How do you get a small helical protein to grip a patch that is part acidic and part greasy? On the UPF0102 protein GXZ49_02365, from an unclassified Bacteroidota, the site combined carboxylates on strands and loops with a tail containing tyrosine, proline and leucine.

Target sequence: MSDFHILGKKGEELAAEFLKKEGYTILEKNWTAGKLEIDVIARKEDEIIFVEVKTRSDNYLATPESAVNTKKQRSIISAANRYLKKNRIDMESRFDIITLVKEKDNFIIDHIKNAFYHTPYL

Starting binder, 70 residues: NERKEMISFLKEMIEFLRGMKAFFIYQHSLIQQSGDESEGAQEMLSFLRGKIDFLHEEKLKLRKEIRALQ

Structure prediction before any mutation:
């Protein structure tokens, strides 16, 4: 197992910990349904948050949209819709990105809220 | 009665806001997909994001009101 894959798993655990400290309740980690995947699903009040976690190699992008390409956004949106329907959830939802950059023994965390939207025609 | 009628009204408002939010999201996506990087396009994208986020927060407030009535 490469150091990059270990860093990825560590990053997802740290993202979940960060969200807990920010008052979110973690509902799912590495949720899957067939080929559909969501890194973290969290809740705060009446809002469900679907989170994509990006580690160091993905943090050189200039914009939130650049961090997750259109195909990945559509995949995450599809997965989110499946999760909401399966669990009969009638709450507002949003899509966030958490980026982590490793610095020695620590991570710099950036939480990008509303990084992309439910786009009806894309 | 009045409580039930208020909840129904708030749900209708949420649905109206959902439609407005979807419209602004669609407009935002059209500009992003166009590849237009002009100052005017960037200003419009920023304006649309502001509207989308505002409508999102308004929907959350209305849902909180419904919860308080139940």
């Amino acid at each position: 197992m490469s150091d990059f894959h270990i860093l990825g798993k560590k990053g997802e655990e740290l993202a979940a910990e960060f969200l807990k400290k920010e008052g979110y309740t973690i509902l799912e980690k590495n949720w899957t349904a067939g080929k559909l995947e969501i890194d973290v699903i969290a809740r705060k009040e009446d809002e469900i948050i679907f989170v994509e976690v990006k580690t160091r190699s993905d943090n050189y992008l200039a914009t939130p949209e650049s961090a997750v390409n259109t195909k990945k956004q559509r995949s995450i949106i599809s997965a989110a819709n499946r999760y909401l329907k399966k669990n009969r959830i009638d709450m507002e939802s949003r899509f966030d990105i958490i980026t982590l950059v490793k610095e020695k023994d620590n991570f710099i965390i950036d939480h990008i809220k509303n990084a992309f939207y439910h786009t009806p025609y894309l | 009665n009045e409580r039930k009628e208020m909840i129904s009204f708030l749900k209708e408002m949420i649905e109206f806001l959902r439609g407005m939010k979807a419209f602004f999201i669609y407009q935002h996506s059209l500009i992003q997909q166009s590849g237009d990087e002009s100052e005017g396009a960037q200003e419009m994208l920023s304006f649309l994001r502001g509207k989308i986020d505002f409508l999102h927060e308004e929907k959350l407030k209305l849902r909180k009101e419904i919860r308080a009535l139940q």

All structures and binding outcomes here were computational estimates, and none was measured. A script chose the substitutions, always in the binder, and each round was compared with the baseline, the best design up to then.

Round 1 changed lysine 11 to glutamate, methionine 20 to glutamate, glutamine 33 to proline and arginine 63 to tyrosine. Lys11 and Met20 had no steady target contact, Gln33 grazed target Leu122, and Arg63 formed salt bridges with target Asp90 and Glu92. With these in place, predicted binding was far weaker than the baseline's. No reliable pose emerged, and either lost charge pairing or a helix disturbed by proline could have contributed.

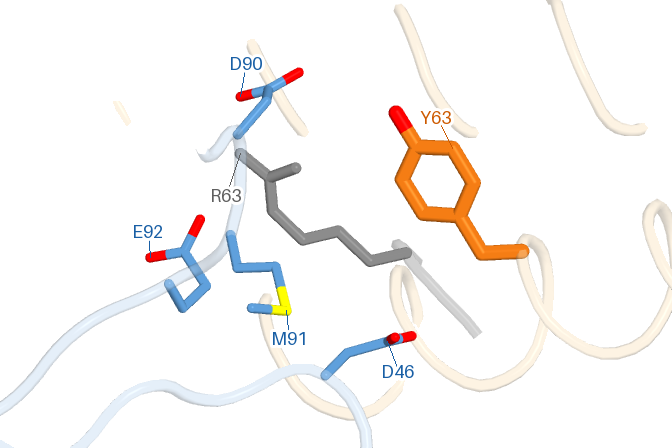
Arginine 63 to tyrosine, overlaid on the earlier pose near target Asp90 and Glu92, with the old side chain gray, the new orange and the target blue. Each close-up shows one of several predicted models, with close polar atoms joined by dashes; the discussion ignores those that don't recur across predictions.

Round 2 took lysine 59 to alanine, leucine 60 to alanine, arginine 63 to tyrosine and arginine 67 to histidine. All sat on helix 2, facing the target's acids: Lys59 paired with Glu92, Leu60 lay against Glu47 and Glu92, Arg63 bridged Asp90 and Glu92, and Arg67 paired with Asp46. Computed binding strength seemed far lower. The variant had no settled placement, perhaps because so much charge and packing went at once.

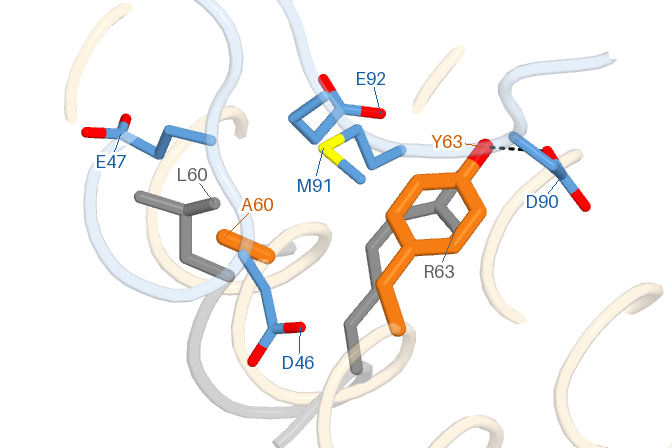
Arginine 63 to tyrosine and leucine 60 to alanine, near target Glu47, Asp90 and Glu92.

Round 3 combined isoleucine 25 to valine, isoleucine 52 to valine and arginine 63 to methionine. Both isoleucines rested on target Tyr117, Ile25 also met target Pro120, and Arg63 held its acidic partners. Carrying these, the binder was predicted to be severely impaired. Its pose was uncertain, and no single substitution could be blamed.

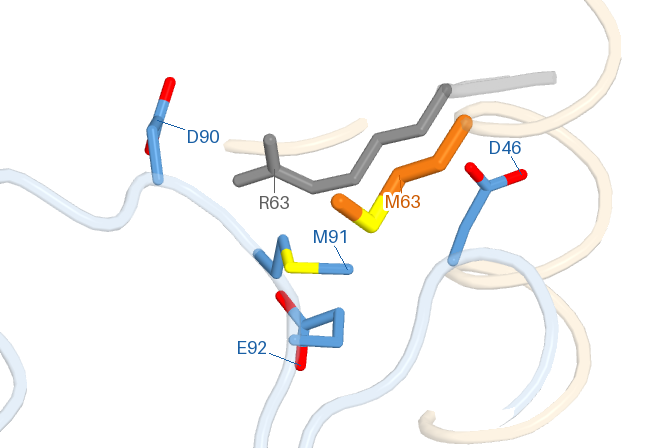
Arginine 63 to methionine, near target Asp46, Asp90 and Glu92.

Round 4 tested arginine 63 to methionine alone, removing the salt bridges to target Asp90 and Glu92 and a hydrogen bond to the Asp90 backbone. The variant performed worse than the baseline in the prediction. It had no dependable pose. Methionine offers length but little hydrogen bonding, which probably suited these carboxylates poorly.

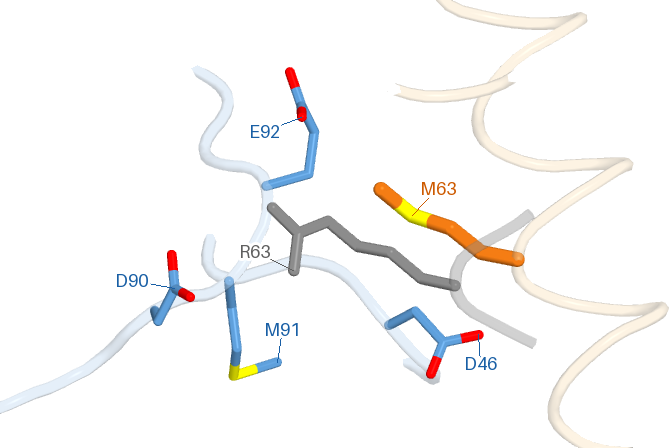
Arginine 63 to methionine, beside target Asp90, Met91 and Glu92.

Round 5 changed arginine 49 to tyrosine on helix 2. The arginine paired with target Glu65 and hydrogen-bonded to target Tyr117 and the Asn114 backbone. For modelled binding, this was very harmful. No clear pose remained, and I suspect a rigid ring could not reach those partners as a flexible cation did.

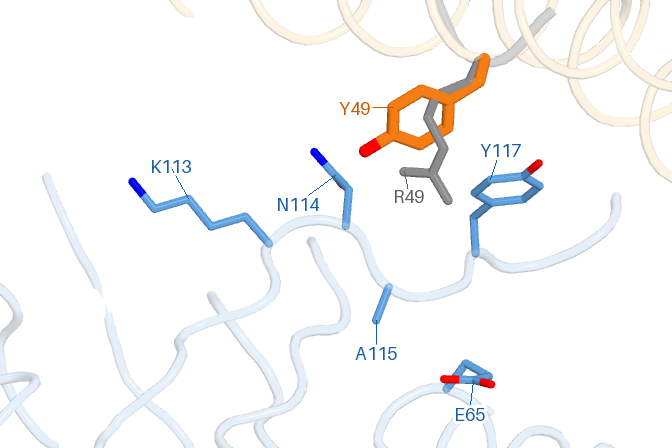
Arginine 49 to tyrosine, near target Glu65, Asn114 and Tyr117.

Round 6 made glutamine 33 to glycine, arginine 49 to phenylalanine, isoleucine 52 to phenylalanine and lysine 64 to histidine. Arg49 and Ile52 both engaged target Tyr117, while Gln33 and Lys64 only brushed target Leu122 and Asp46, respectively. Binding was expected to be much weaker. The complex could not be placed reliably, which fitted round 5, though the ring at 49 was only one suspect.

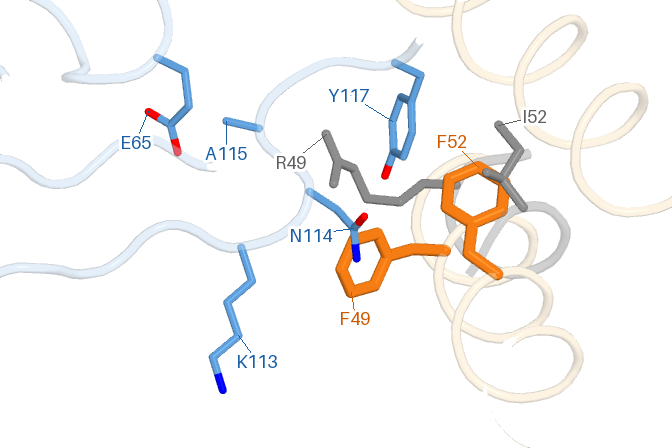
Arginine 49 to phenylalanine and isoleucine 52 to phenylalanine, near target Asn114 and Tyr117.

Round 7 tried just isoleucine 25 to valine, where helix 1 leaned on target Tyr117 and Pro120. Predicted binding strength seemed level with the baseline, which stayed. Valine kept both contacts, so a slightly smaller branched side chain apparently sufficed.

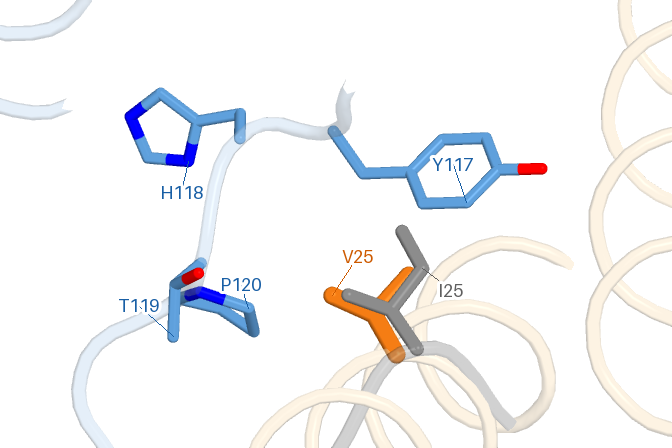
Isoleucine 25 to valine, near target Tyr117 and Pro120.

Round 8 joined lysine 11 to glutamate, arginine 49 to lysine and arginine 63 to tyrosine. Lys11 was off the interface, Arg49 reached target Glu65, Asn114 and Tyr117, and Arg63 bridged target Asp90 and Glu92. The binder was essentially unchanged in computed binding, and the baseline stayed. Lys49 kept the hydrogen bonds without the salt bridge, and Tyr63 only skimmed target Glu92. Binder His56 gained packing against target Glu92 and Arg94, possibly compensating. Tyrosine at 63 alone therefore seemed an insufficient explanation for rounds 1 and 2.

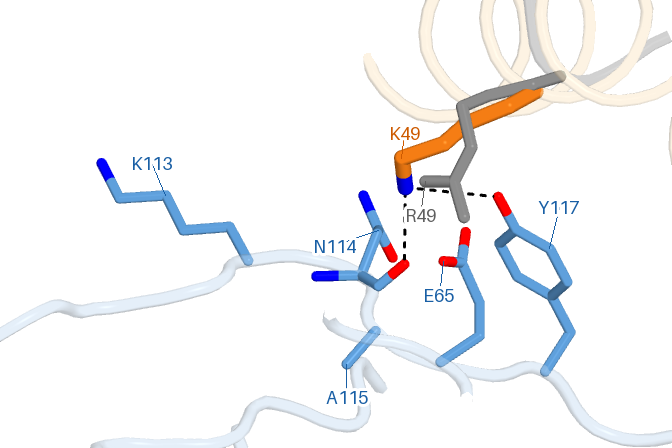
Arginine 49 to lysine, near target Glu65, Asn114 and Tyr117.

Round 9 changed arginine 63 to glutamine, again at the contact with target Asp90 and Glu92. The variant was predicted to perform worse. Its pose was unresolved, so polarity alone apparently could not replace arginine, although round 8 argued against a strict need for charge.

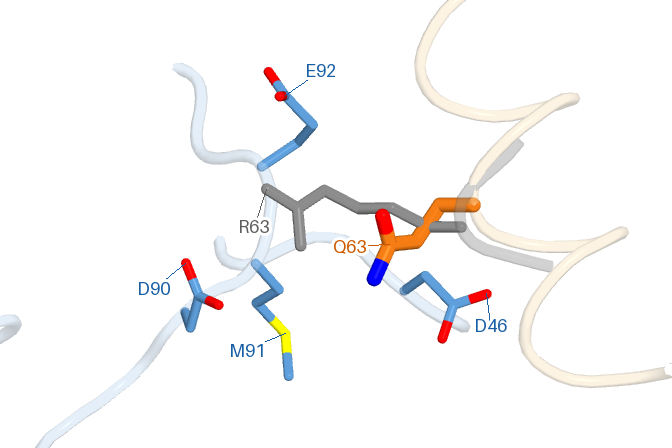
Arginine 63 to glutamine, near target Asp90 and Glu92.

Round 10 changed histidine 28 to tyrosine, at a helix 1 position that scarcely reached target Tyr117. For predicted binding this was beneficial, and it became the baseline. Tyr28 packed against target Tyr117, as did binder Arg49, while binder Ser29 met target Thr119 and binder Asp53 met target Asn114. The larger ring probably filled a gap and seated the neighbouring residues better.

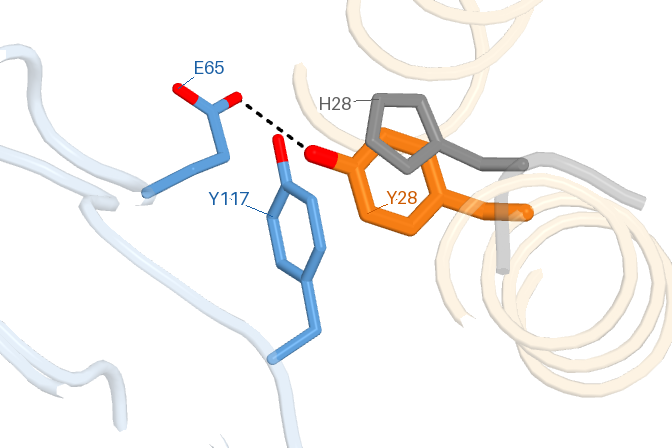
Histidine 28 to tyrosine, near target Glu65 and Tyr117.

Round 11 took arginine 67 to asparagine, at the end of helix 2, where it formed a salt bridge with target Asp46. Modelled binding was about the same, so the baseline stood. Asn67 made only glancing contact, and binder Arg63 lost its packing on target Glu92. An exposed salt bridge at the rim may have been worth little.

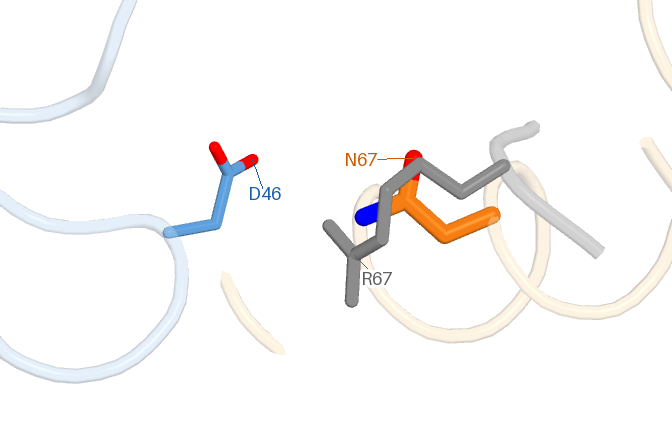
Arginine 67 to asparagine, near target Asp46.

Round 12 changed leucine 60 to valine, where the binder lay across target Glu47 and Glu92. Computed binding strength seemed lower. Valine kept both contacts and binder Arg63 gained packing on target Asp90 and Met91, but binder Glu57 came close to target Glu47, and binder Asp53 left target Asn114. The shorter side chain may have let the helix shift into charge repulsion.

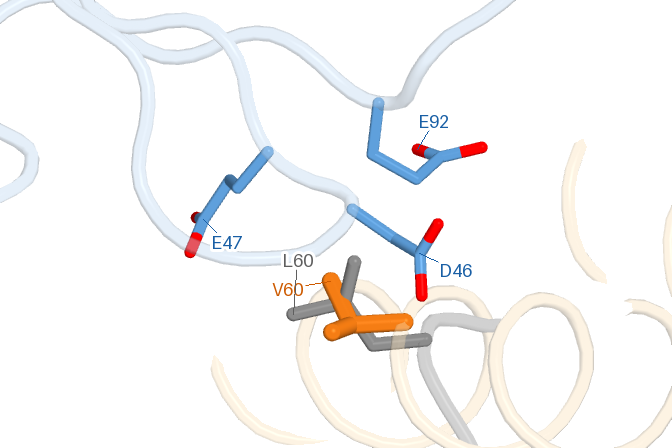
Leucine 60 to valine, near target Glu47 and Glu92.

Round 13 combined alanine 22 to lysine, arginine 49 to lysine and arginine 63 to histidine. Ala22 had no lasting target contact, Arg49 engaged target Asn114 and Tyr117, and Arg63 paired with target Asp90 and Glu92. The binder was improved in predicted binding, and all three were carried forward. Lys22 stayed off the interface, and Lys49 hydrogen-bonded to target Tyr117 and the Asn114 backbone. His63 packed against target Asp46 and Glu92 and hydrogen-bonded to the latter, while binder Lys21 lost its salt bridge there. A compact polar ring plausibly suited that spot, but the credit could not be divided.

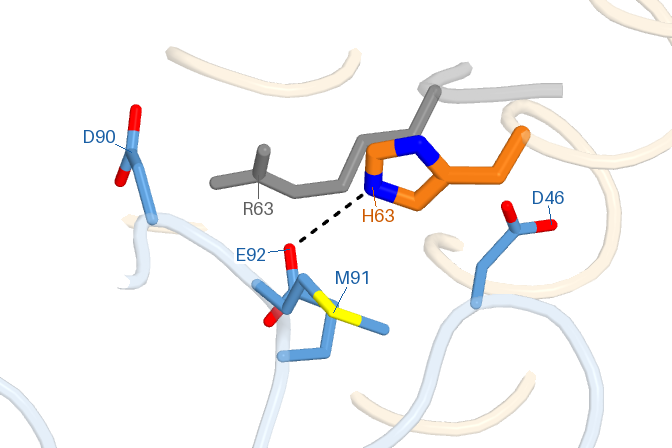
Arginine 63 to histidine, near target Asp46, Asp90 and Glu92.

Round 14 changed isoleucine 25 to methionine, which altered a side chain now resting on target Tyr117 and Thr119. The variant performed far worse in the model. No trustworthy pose emerged. Since valine had been tolerated earlier, compact branched shape probably mattered more than greasiness.

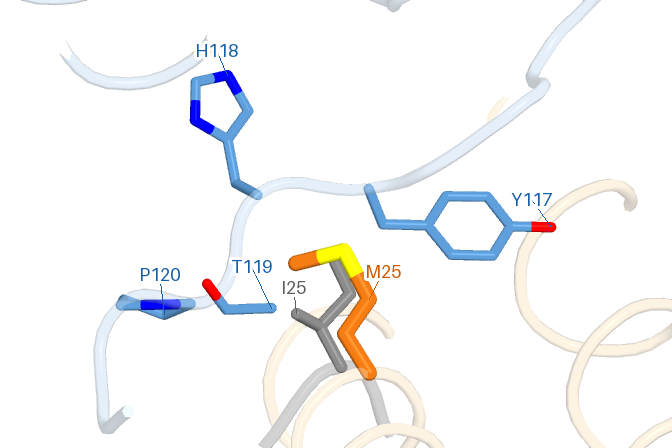
Isoleucine 25 to methionine, near target Tyr117 and Thr119.

Round 15 made isoleucine 25 to tryptophan, leucine 30 to glutamate, aspartate 53 to lysine and histidine 63 to arginine. On the target, Ile25 touched Tyr117 and Thr119, Leu30 touched Leu122, Asp53 lay against Asn114 and hydrogen-bonded to Tyr117, and His63 met Asp46 and Glu92. The set was predicted to be very harmful. Without a credible pose, crowding at 25, charge beside a leucine and charge reversal at 53 all remained possible causes.

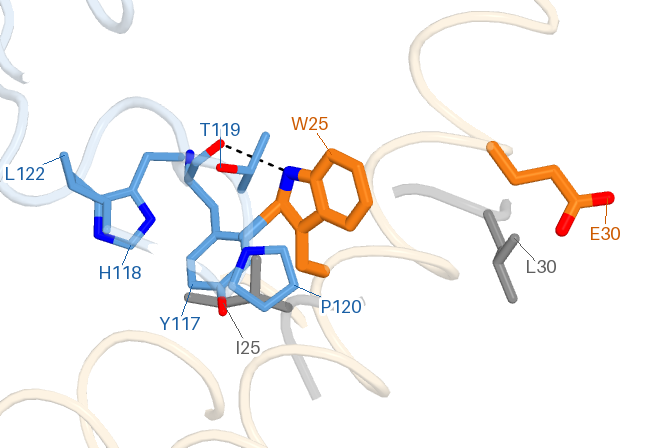
Isoleucine 25 to tryptophan and leucine 30 to glutamate, near target Tyr117, Thr119 and Leu122.

Round 16 changed tyrosine 26 to arginine, isoleucine 52 to threonine and aspartate 53 to proline. Tyr26 brushed target Pro120 and Leu122, while Ile52 and Asp53 both contacted target Tyr117. Expected binding was far weaker. The placement was unreliable, and proline in the middle of helix 2 was a likely, though unproven, contributor.

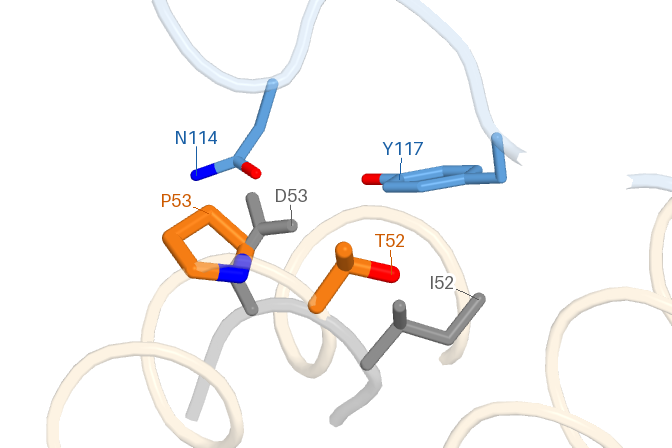
Aspartate 53 to proline and isoleucine 52 to threonine, overlaid on the earlier pose near target Asn114 and Tyr117.

Round 17 took tyrosine 28 to isoleucine, lysine 49 to phenylalanine and aspartate 53 to tyrosine. Tyr28 packed on target Tyr117, and the other two hydrogen-bonded to it and contacted target Asn114. Predicted binding strength seemed much lower. No firm pose was found, perhaps because so much around that tyrosine had changed together.

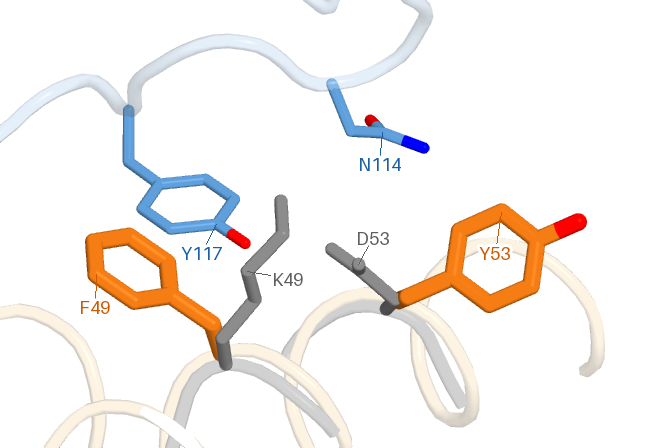
Lysine 49 to phenylalanine and aspartate 53 to tyrosine, overlaid on the earlier pose near target Asn114 and Tyr117.

Round 18 changed isoleucine 52 to alanine, trimming a side chain that pressed on target Tyr117. The binder was impaired in computed binding. Ala52 made no consistent contact, and binder Gln33 lost a hydrogen bond to the target's Pro120 backbone. A methyl group was presumably too small to support the ring.

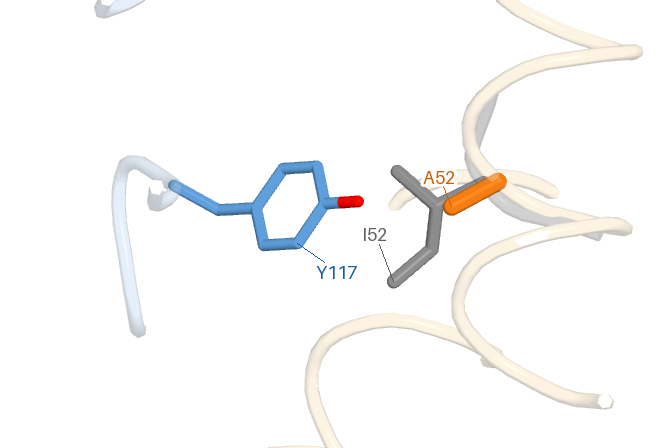
Isoleucine 52 to alanine, near target Tyr117.

Round 19 combined lysine 11 to arginine, leucine 45 to isoleucine, lysine 49 to arginine and lysine 59 to leucine. Lys11 and Leu45 had no steady target contact, Lys49 hydrogen-bonded to target Asn114 and Tyr117, and Lys59 packed and paired with target Glu92. The variant was predicted to perform better and became the baseline. Arg11 and Ile45 stayed off the interface, while Arg49 kept the Asn114 bond and packed against Tyr117. Leu59 retained the packing on target Glu92, which also gained packing from binder His56 and a salt bridge from binder Lys21. Binder Tyr28 reached target Thr119. Closer packing may have helped, but no substitution was isolated.

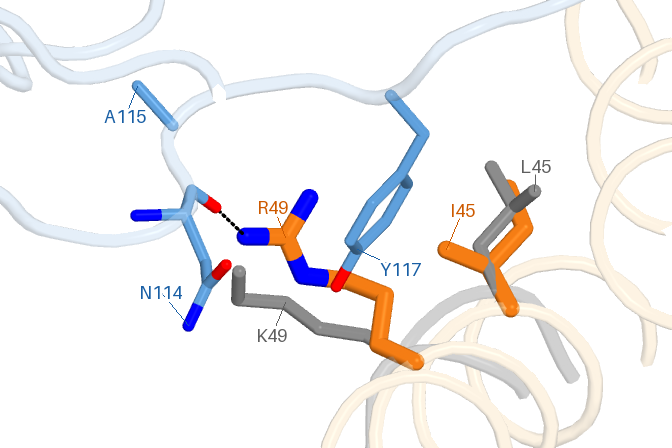
Lysine 49 to arginine and leucine 45 to isoleucine, near target Asn114 and Tyr117.

That design was the best overall, with a confidently modelled interface and predicted binding far better than the start. It retained Arg11, Lys22, Tyr28, Ile45, Leu59 and His63, with position 49 back to arginine.

Final binder: NERKEMISFLREMIEFLRGMKKFFIYQYSLIQQSGDESEGAQEMISFLRGKIDFLHEELLKLHKEIRALQ

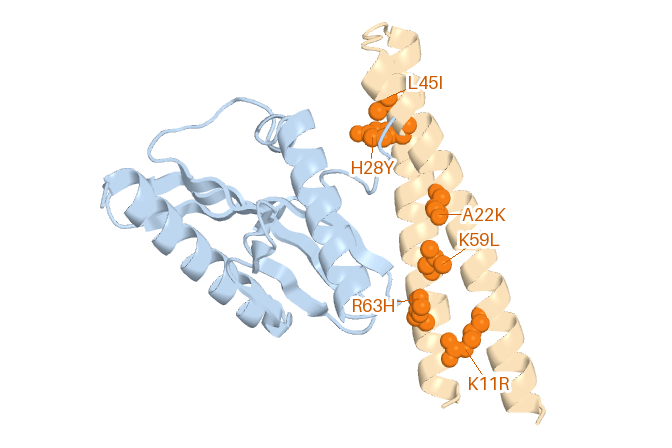
The final complex, with the target pale blue, the binder pale orange and side chains that differ from the start as orange spheres.

The predictions favored surrounding target Tyr117 from both helices: a compact branched residue at binder position 25, tyrosine at 28, isoleucine's bulk at 52, and arginine or lysine at 49 to reach the target's Asn114 backbone. Binder Asp53 added a hydrogen bond, though it was never tested alone.

Over target Asp46, Glu47 and Glu92, they favored packing mixed with polar contacts, from binder His56, Leu59, Leu60 and histidine or arginine at 63. Binder Arg18 and Lys21 supplied salt bridges to target Glu92, while the outlying charge at 67 seemed dispensable. They argued against methionine at 25, aromatic rings at 49, shrinking 52 to alanine or 60 to valine, and methionine or glutamine at 63.